# Editing a nanobody against a cyanobacterial DUF1902 protein

The starting design was a 123-residue nanobody (VHH) modelled across the strands and helical face of a DUF1902 domain-containing protein from Cyanophyceae. All structures and binding effects described here were computed, and none was measured.

Target sequence: MIKSYSIEAFWDAESGVWVATSEDVPGLATEAETLDTLNNKLRQMIPELLILNGIVAEDYTGSIAIELTTHRQEIIEIVS

Starting nanobody: QLQLQESGPGLVKPSETLSLTCTVSGGSISSSADYWGWIRQPPGKGLEWIGHILRSGRTYYNPSLENRVTISVDTSKNQFSLKLSSVTAADTAVYYCARMVYDEESNSAELYRGQGTLVTVSS

Computed backbone of the complex, before any changes:
């Protein structure tokens, strides 16, 4: 059985970064300029936080799944 | 050998503001760390994250606490702080400061925390 954790990310245009948070992974928040970097961070940070919070045992040897949902709003100017 | 040390009053009265400082030694708070944050453990309960501040200055707080929490950084003193307003007995806990480090070259992350300090909320 593979446990799945939901991660939400949104583009913050003011800061020029993707911001990721999760209600399933307490304490998770990180930023990255690209989704590739964000994914790399998430792969490393999530296990550390799950173990810290006691959601996953320290001796767990299986896999986990993450589901990343991304949102990006852009304002597009129509010029004449 | 970076170290984190919590400091602040061990006793806070109800309705007042809990104020803690984390002093970072053996490294710079502005280095490659991803975020600096606070965790607590109420007596007989599990760990509860409080919030953190990222290298960009952006803060993220536990939704159950977010209207009472402020986390800030003082890079000149190599410190970051927690303020939790309007405390009640439910805020009695061991408080830990924490650091998450992500290294792009090795693609690795590690979480460090201090020894913890007990804060009791009592009249």
């Amino acid at each position: 059985m593979i446990k799945s954790y939901s991660i939400e990310a949104f583009w913050d245009a003011e800061s020029g970064v993707w911001v990721a948070t999760s209600e399933d992974v307490p304490g998770l928040a990180t930023e990255a300029e690209t989704l590739d970097t964000l994914n790399n961070k998430l792969r490393q940070m999530i296990p550390e936080l799950l173990i810290l919070n006691g959601i996953v045992a320290e001796d767990y040897t299986g896999s986990i799944a993450i589901e990343l949902t991304t949102h990006r709003q852009e304002i597009i100017e129509i010029v004449s | 050998q970076l170290q984190l040390q919590e400091s602040g009053p061990g006793l806070v009265k109800p309705s007042e503001t809990l104020s803690l400082t984390c002093t970072v030694s053996g490294g710079s708070i502005s280095s490659s760390a991803d975020y600096w944050g606070w965790i607590r453990q109420p007596p007989g309960k599990g760990l509860e994250w409080i919030g953190h501040i990222l290298r960009s200055g952006r803060t993220y707080y536990n939704p159950s606490l977010e209207n009472r929490v402020t986390i800030s950084v003082d890079t000149s003193k190599n410190q970051f702080s927690l303020k939790l307003s309007s405390v009640t007995a439910a805020d009695t806990a061991v408080y830990y400061c924490a650091r998450m480090v992500y290294d792009e070259e090795s693609n690795s992350a590690e979480l460090y925390r201090g020894q913890g300090t007990l804060v009791t909320v009592s009249s």

Numbering runs sequentially along each chain and follows no antibody scheme.

The nanobody's CDR2 loop lay over the strands, where its Ser56 and Arg58 met target Glu31. In CDR1, Asp34 formed a salt bridge with target Lys41, and Tyr35 hydrogen-bonded to the backbone of target Gly27. CDR3 followed the target's helical surface from Asn40 to Leu52, with framework residues Ile39 and Leu47 also resting against Leu52. Each variant was made from the working design, the best found up to that point, and compared with it.

## p.Asn107Asp and p.Ala109Gly

In CDR3, Asn107 lay against target Asn40 and made a backbone hydrogen bond to Gln44, while Ala109 touched target Gln44 and Met45. Substituting aspartate and glycine left predicted binding about the same, and the pair was not kept. Asp107 retained the hydrogen bond and formed a salt bridge with target Arg43, but Gly109 only grazed the helix. Gains and losses may have cancelled.

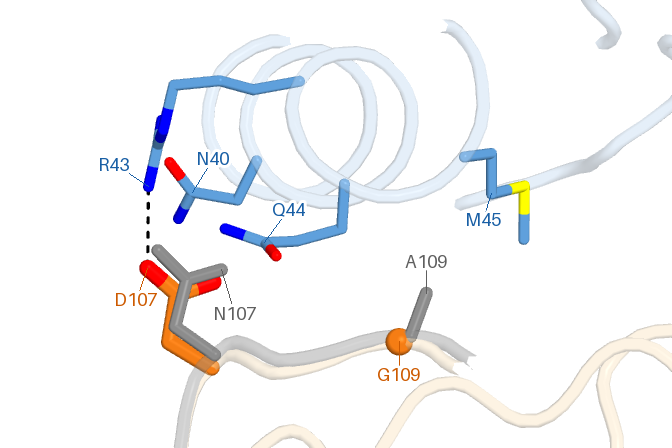
The p.Asn107Asp and p.Ala109Gly edits, with old side chains in gray, new ones in orange, and target Asn40, Arg43, Gln44 and Met45 in blue. The close-ups each come from a single predicted structure, whose polar contacts are dashed; the text goes by what most predictions agree on, which may be fewer bonds.

## p.Tyr102Phe and p.Ala109Ile

This variant removed the hydroxyl from CDR3 Tyr102, which rested on target Asn40, Lys41 and Gln44, and enlarged nearby Ala109. The modelled interface held steady, so the starting design remained in use. Phe102 packed only against Lys41, and Ile109 met the same residues as alanine had. The extra bulk apparently found little new to grip.

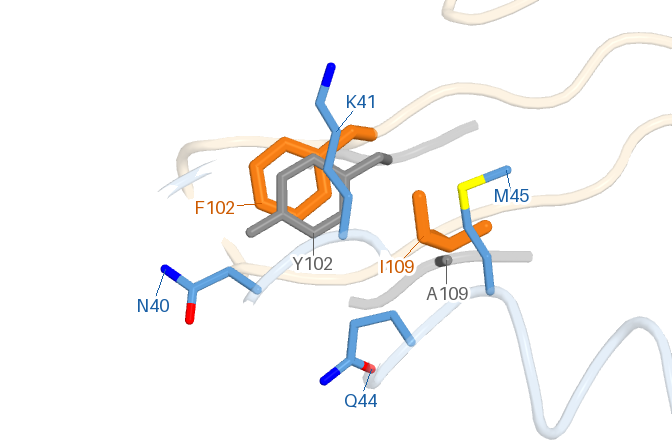
The p.Tyr102Phe and p.Ala109Ile edits beside target Asn40, Lys41, Gln44 and Met45.

## p.Arg58Tyr

Arg58 in CDR2 formed salt bridges with target Asp12 and Glu31 and touched Val19. Tyrosine made little difference to predicted binding and was not adopted. Its ring settled against target Phe10 and Val19, so hydrophobic packing may have compensated for the lost charge pairs.

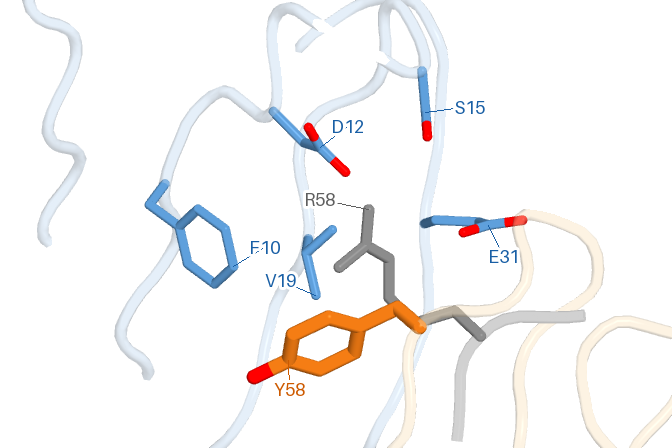
The p.Arg58Tyr edit among target Phe10, Asp12, Ser15, Val19 and Glu31.

## p.Ser32Gly

Ser32 in CDR1 had no lasting contact with the target. Replacing it with glycine was predicted to boost binding, and this variant became the working design.

Gly32 made no lasting contact either. Elsewhere, binder Asp34 gained a hydrogen bond to target Thr30 and binder Trp49 reached target Leu49 and Leu52, although binder Asn107 lost its backbone hydrogen bond. Similar gains had appeared in neutral variants, so these contacts did not explain the result. Glycine permits unusual backbone angles and may have let the loop settle more easily.

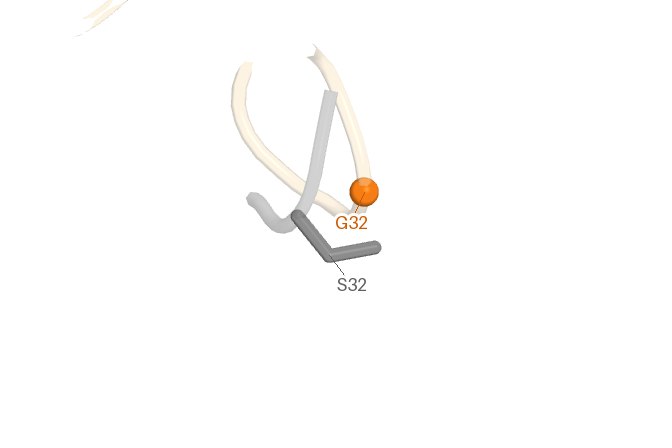
The p.Ser32Gly edit, with no target residue near enough to be drawn.

## p.Val101Ile and p.Ser108Thr

These edits slightly enlarged two CDR3 residues: Val101, which did not consistently reach the target, and Ser108, which brushed target Gln44. Predicted binding was essentially unchanged, and neither was retained. Ile101 and Thr108 remained just as peripheral, which probably explained their lack of effect.

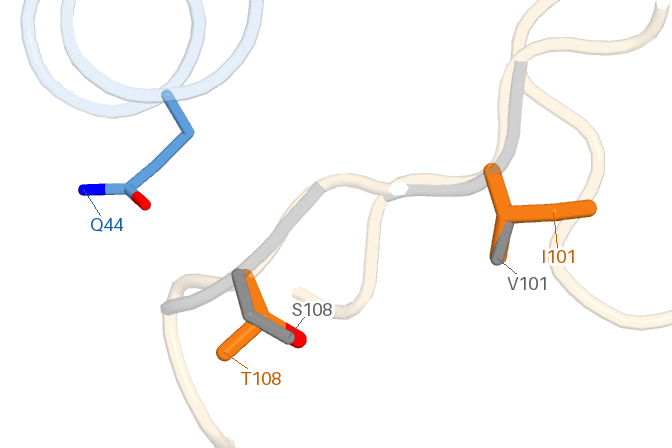
The p.Val101Ile and p.Ser108Thr edits with target Gln44.

## p.Ser56Asp

Ser56 in CDR2 hydrogen-bonded to target Glu31. With aspartate there, the modelled interface deteriorated sharply, and the edit was discarded. The variant could not be placed reliably on the target, leaving its contacts unknown. The likely problem was that a hydrogen-bond donor had become a negative charge facing another carboxylate.

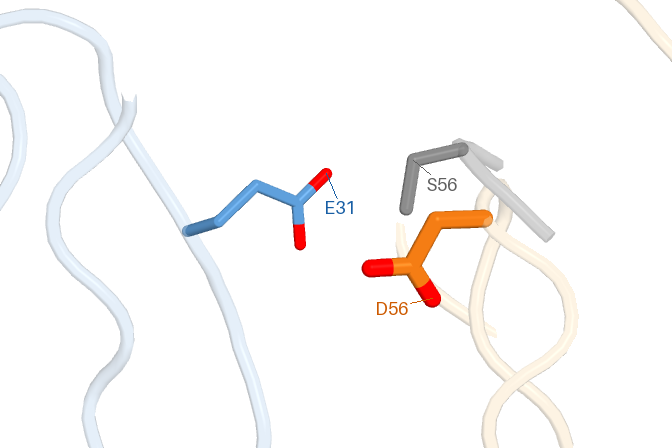
The p.Ser56Asp edit beside target Glu31.

## p.Asn107Asp

In the working design, binder Asn107 leaned on target Asn40. Aspartate, this time alone, had no appreciable effect on predicted binding and was not carried forward. Asp107 made a backbone hydrogen bond to target Gln44, but the earlier salt bridge to Arg43 did not recur, suggesting that it was not a dependable contact.

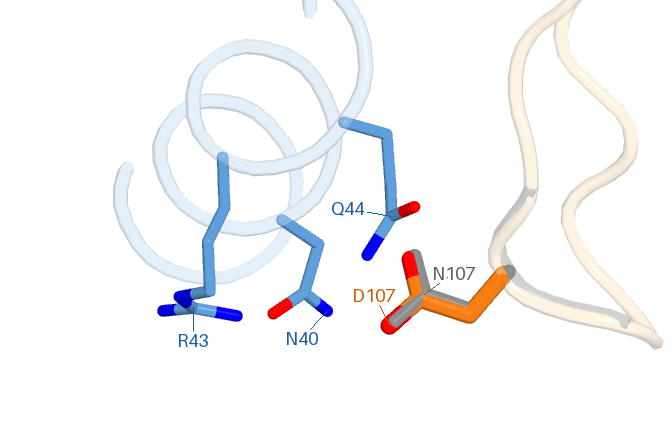
The p.Asn107Asp edit near target Asn40, Arg43 and Gln44.

## p.Asn107Ser and p.Ala109Leu

Here binder Asn107, against target Asn40, was shortened, while binder Ala109, against target Gln44 and Met45, was lengthened. Together the edits were predicted to diminish binding greatly, and both were dropped. Ser107 only skimmed Gln44, and Leu109 extended its packing to target Glu48. In CDR1, Asp34 and Tyr35 lost their hydrogen bonds to the target. Leucine may have nudged the nanobody out of position, though isoleucine had been tolerated there and the serine could share responsibility.

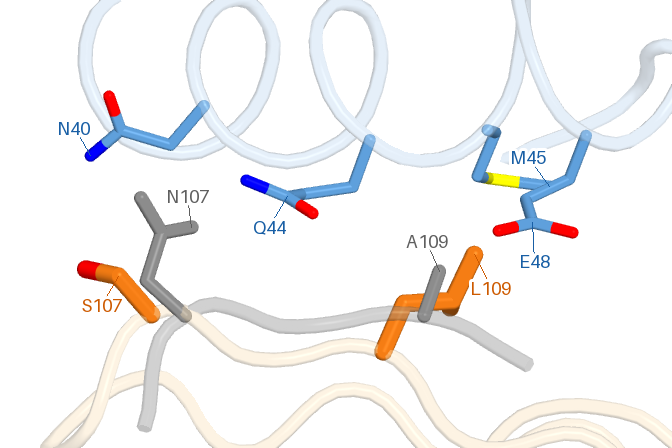
The p.Asn107Ser and p.Ala109Leu edits with target Asn40, Gln44, Met45 and Glu48.

## p.Tyr102Lys

The ring of binder Tyr102 covered target Asn40, Lys41 and Gln44. Exchanging it for lysine caused a severe deterioration of the modelled interface, so tyrosine stayed. No trustworthy binding arrangement emerged. Plausibly, the edit both removed a broad packing surface and put a positive charge next to Lys41.

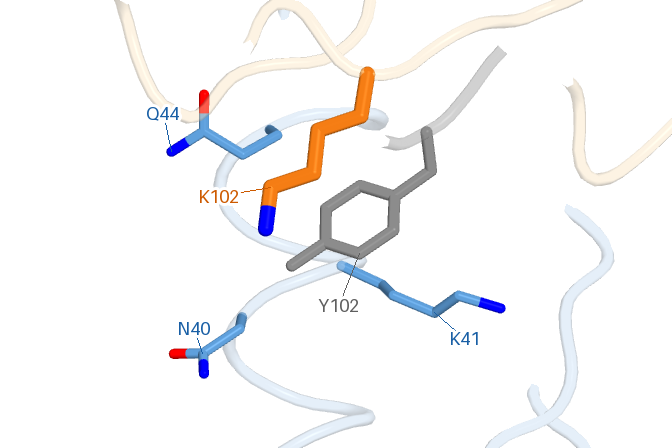
The p.Tyr102Lys variant laid onto the earlier design's pose, with target Asn40, Lys41 and Gln44.

## p.Tyr35Asp and p.Tyr102Leu

This variant replaced two binder tyrosines: Tyr35, hydrogen-bonded to the backbone of target Gly27, and Tyr102, lying on the helix around target Lys41. It was predicted to diminish binding substantially and was set aside. Its position on the target was too uncertain to assign contacts. Neither replacement offered tyrosine's reach or flat ring, a possible cause, but their effects could not be separated.

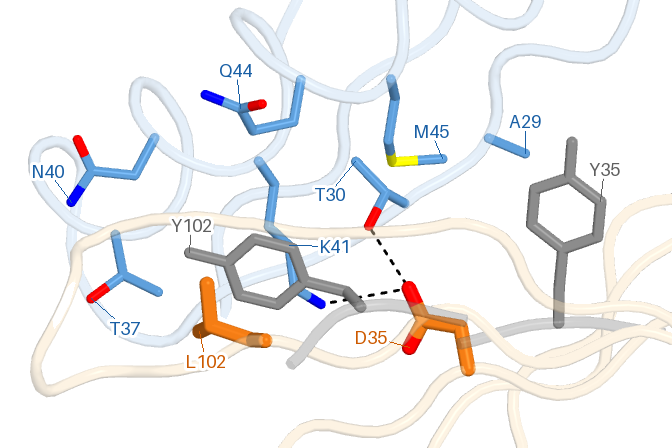
The p.Tyr35Asp and p.Tyr102Leu edits with target residues including Ala29, Thr30, Lys41 and Gln44.

## p.Glu110Asp

Glu110 in CDR3 made only glancing contact with target Glu48. Shortening it to aspartate left the modelled interface comparable, and the working design stood. Asp110 sat close to the negative charge of Glu48, while binder His52 gained a hydrogen bond to the backbone of target Gly27. Any repulsion may have been weak or offset.

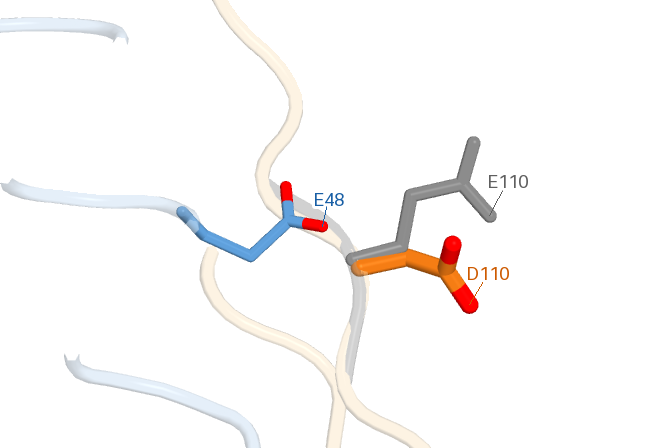
The p.Glu110Asp edit beside target Glu48.

## p.Met100Trp and p.Leu111Trp

In CDR3, Met100 nestled against target Met45 and Leu49, while Leu111 touched target Leu52 and made a backbone hydrogen bond to Glu48. With tryptophan at both positions, the modelled interface deteriorated markedly, and the variant was rejected. Trp100 kept only Met45 and Trp111 only Leu52, and the CDR1 hydrogen bonds to target Thr30 and Gly27 disappeared. One or both rings were probably too bulky for this surface.

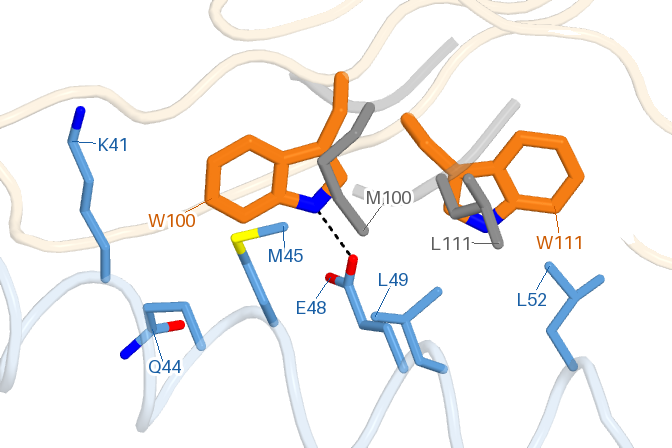
The p.Met100Trp and p.Leu111Trp edits with target residues including Met45, Glu48, Leu49 and Leu52.

## p.Tyr102Phe

Binder Tyr102, still against target Asn40, Lys41 and Gln44, now lost its hydroxyl with no accompanying edit. This was predicted to diminish binding, and tyrosine was retained. Phe102 touched the same residues, so the contacts offered no clear explanation. The hydroxyl may suit these polar surroundings, with its loss masked earlier by Ile109 or by the different sequence background.

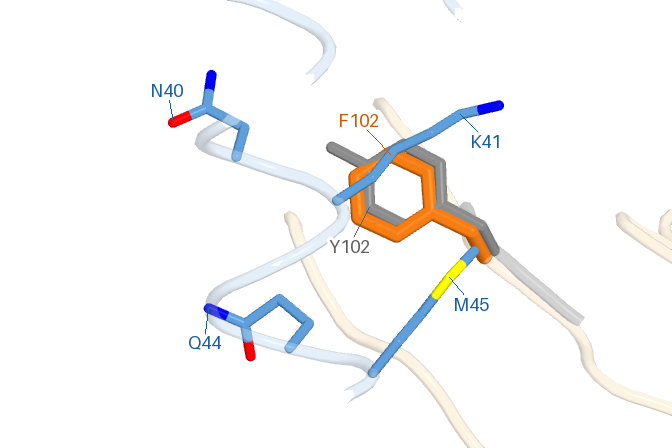
The p.Tyr102Phe edit against target Asn40, Lys41, Gln44 and Met45.

## p.His52Ser and p.Leu111Tyr

His52 in CDR2 rested on target Gly27 and Ala29, while Leu111 in CDR3 met target Glu48 and Leu52. With serine and tyrosine in their respective places, the modelled interface improved, and both edits joined Gly32 in the working design.

Ser52 scarcely reached Ala29. Tyr111 preserved the backbone hydrogen bond to Glu48, spread over target Leu49, Leu52 and Asn53, and hydrogen-bonded to Asn53. Framework Leu47 and Trp49 gave up their contacts with Leu52. A ring with a polar tip seemed well matched to a hydrophobic patch bordered by asparagine, but the smaller Ser52 might also have helped the nanobody settle. Neither edit was tested alone.

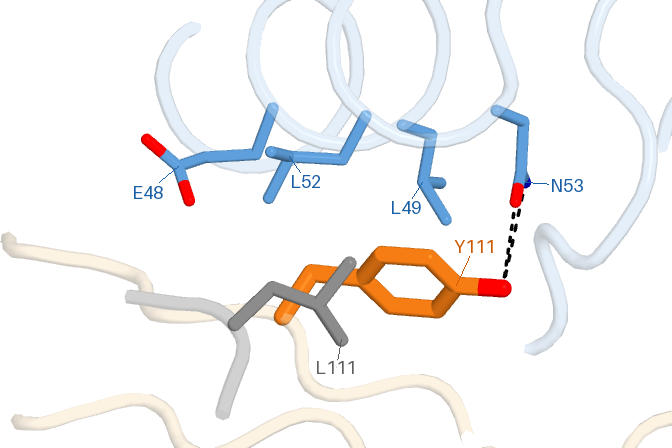
The p.Leu111Tyr edit with target Glu48, Leu49, Leu52 and Asn53.

## p.Asp34Gly and p.Met100Gln

Binder Asp34 paired with target Lys41, hydrogen-bonded to Thr30 and touched Met45, while binder Met100 lay on target Met45 and Leu49. Changing them to glycine and glutamine was predicted to diminish binding, so neither edit was kept. Gln100 preserved the packing and added a hydrogen bond to the Met45 backbone, but Gly34 had no stable partner, and binder Ser56 lost its hydrogen bonds to target Glu31. New contacts, including a salt bridge from binder Arg55 to Glu31, apparently did not make up the difference.

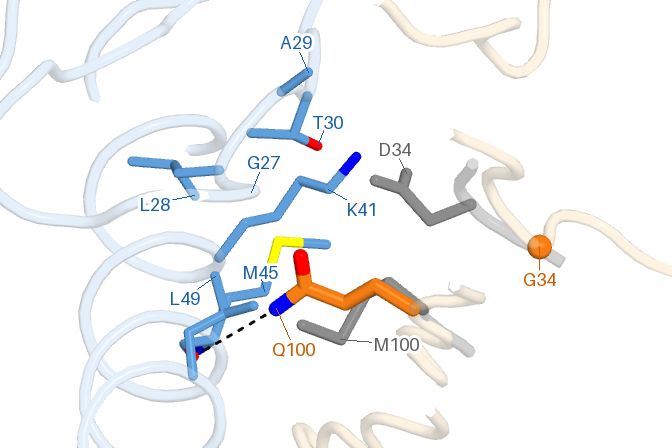
The p.Asp34Gly and p.Met100Gln edits with target residues including Thr30, Lys41, Met45 and Leu49.

## p.Arg58Tyr and p.Ala109Tyr

By now binder Arg58 formed salt bridges with target Asp12 and Glu14 and hydrogen-bonded to Ser15. Binder Ala109 still sat against target Gln44 and Met45. When both became tyrosine, the modelled interface deteriorated steeply, and the pair was abandoned. No reliable placement was found. Crowding at position 109 was a plausible cause, since Tyr58 had been tolerated before, although arginine's changed partners could have made it harder to replace.

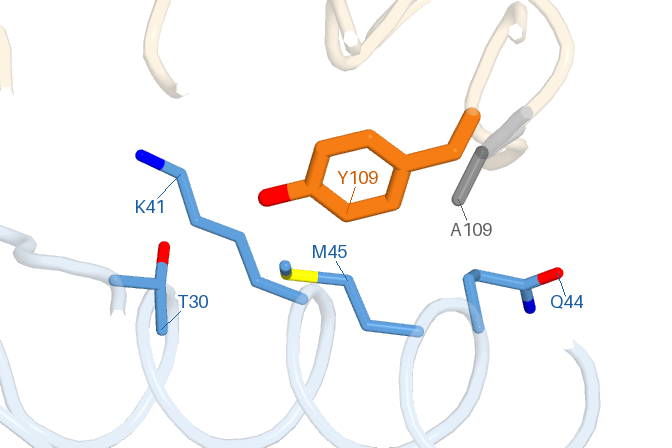
The p.Ala109Tyr edit with target Thr30, Lys41, Gln44 and Met45.

## p.Leu54Ile and p.Tyr111Trp

Leu54 in CDR2 lay along target Ala29, Thr30 and Glu31, and binder Tyr111 engaged target Glu48, Leu49, Leu52 and Asn53. Isoleucine and tryptophan were predicted to diminish binding strongly, and the working design was left alone. Ile54 kept leucine's partners. Trp111 still packed against the helix but lost the hydrogen bonds to Glu48 and Asn53. That made tryptophan the likelier cause, without excluding isoleucine.

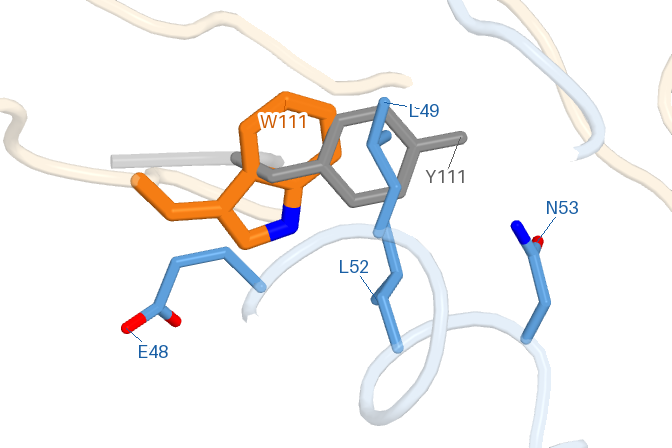
The p.Tyr111Trp edit beside target Glu48, Leu49, Leu52 and Asn53.

## p.Tyr60Asp and p.Glu110Asn

Tyr60 in CDR2 covered target Phe10 and Val19 and hydrogen-bonded to Asp12, whereas binder Glu110 hardly met target Glu48. The modelled interface deteriorated greatly with aspartate and asparagine, and the edits were not adopted. Asp60 merely brushed target Ala29, Asn110 had no lasting contact, and the nanobody shifted. Losing the ring and bringing an acid near Asp12 probably mattered most, though that edit was not isolated.

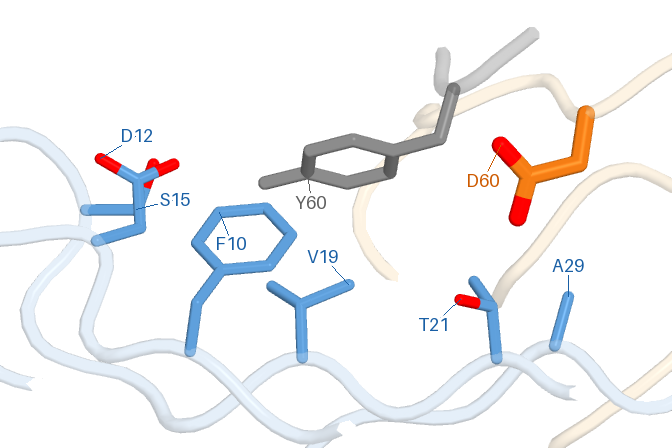
The p.Tyr60Asp edit with target residues including Phe10, Asp12, Val19 and Ala29.

## The design with p.Ser32Gly, p.His52Ser and p.Leu111Tyr

The best design overall carried these three edits. Together they were predicted to boost binding greatly over the start, although confidence in the modelled interface was only moderate.

Final nanobody: QLQLQESGPGLVKPSETLSLTCTVSGGSISSGADYWGWIRQPPGKGLEWIGSILRSGRTYYNPSLENRVTISVDTSKNQFSLKLSSVTAADTAVYYCARMVYDEESNSAEYYRGQGTLVTVSS

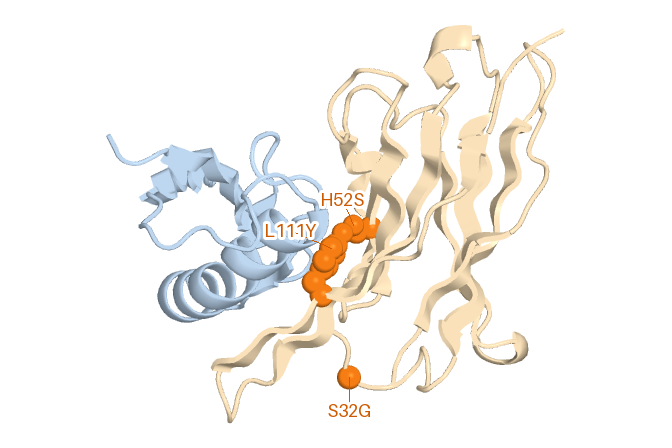
The whole final complex, with the target in pale blue, the binder in pale orange, and side chains that differ from the start as orange spheres.

## What this target wants from a binder

Over the target's strands and adjoining loops, the predictions favored hydrophobic packing alongside partners for acidic residues. Binder Leu54 and Tyr60 supplied the packing, while Ser56, Arg58 and Tyr60 met target Glu31, Glu14 and Asp12. In CDR1, the preferred design kept Asp34 opposite target Lys41 and Tyr35 at the backbone of target Gly27, with glycine at position 32, outside the contact surface.

Along the helical face, the predictions favored binder Tyr102 beside target Lys41, a flexible, hydrophobic Met100 on target Met45 and Leu49, and Tyr111 reaching target Asn53, in combination with a small serine at binder position 52. Alanine sufficed at position 109, and conservative edits at 101, 107, 108 and 110 made little difference.

The clearest things to avoid were like charges at close contacts, as with binder Asp56 facing target Glu31 or binder Lys102 beside target Lys41. Paired edits also argued, less directly, against aspartate at binder positions 35 and 60, tryptophan at 100 and 111, and leucine or tyrosine at 109.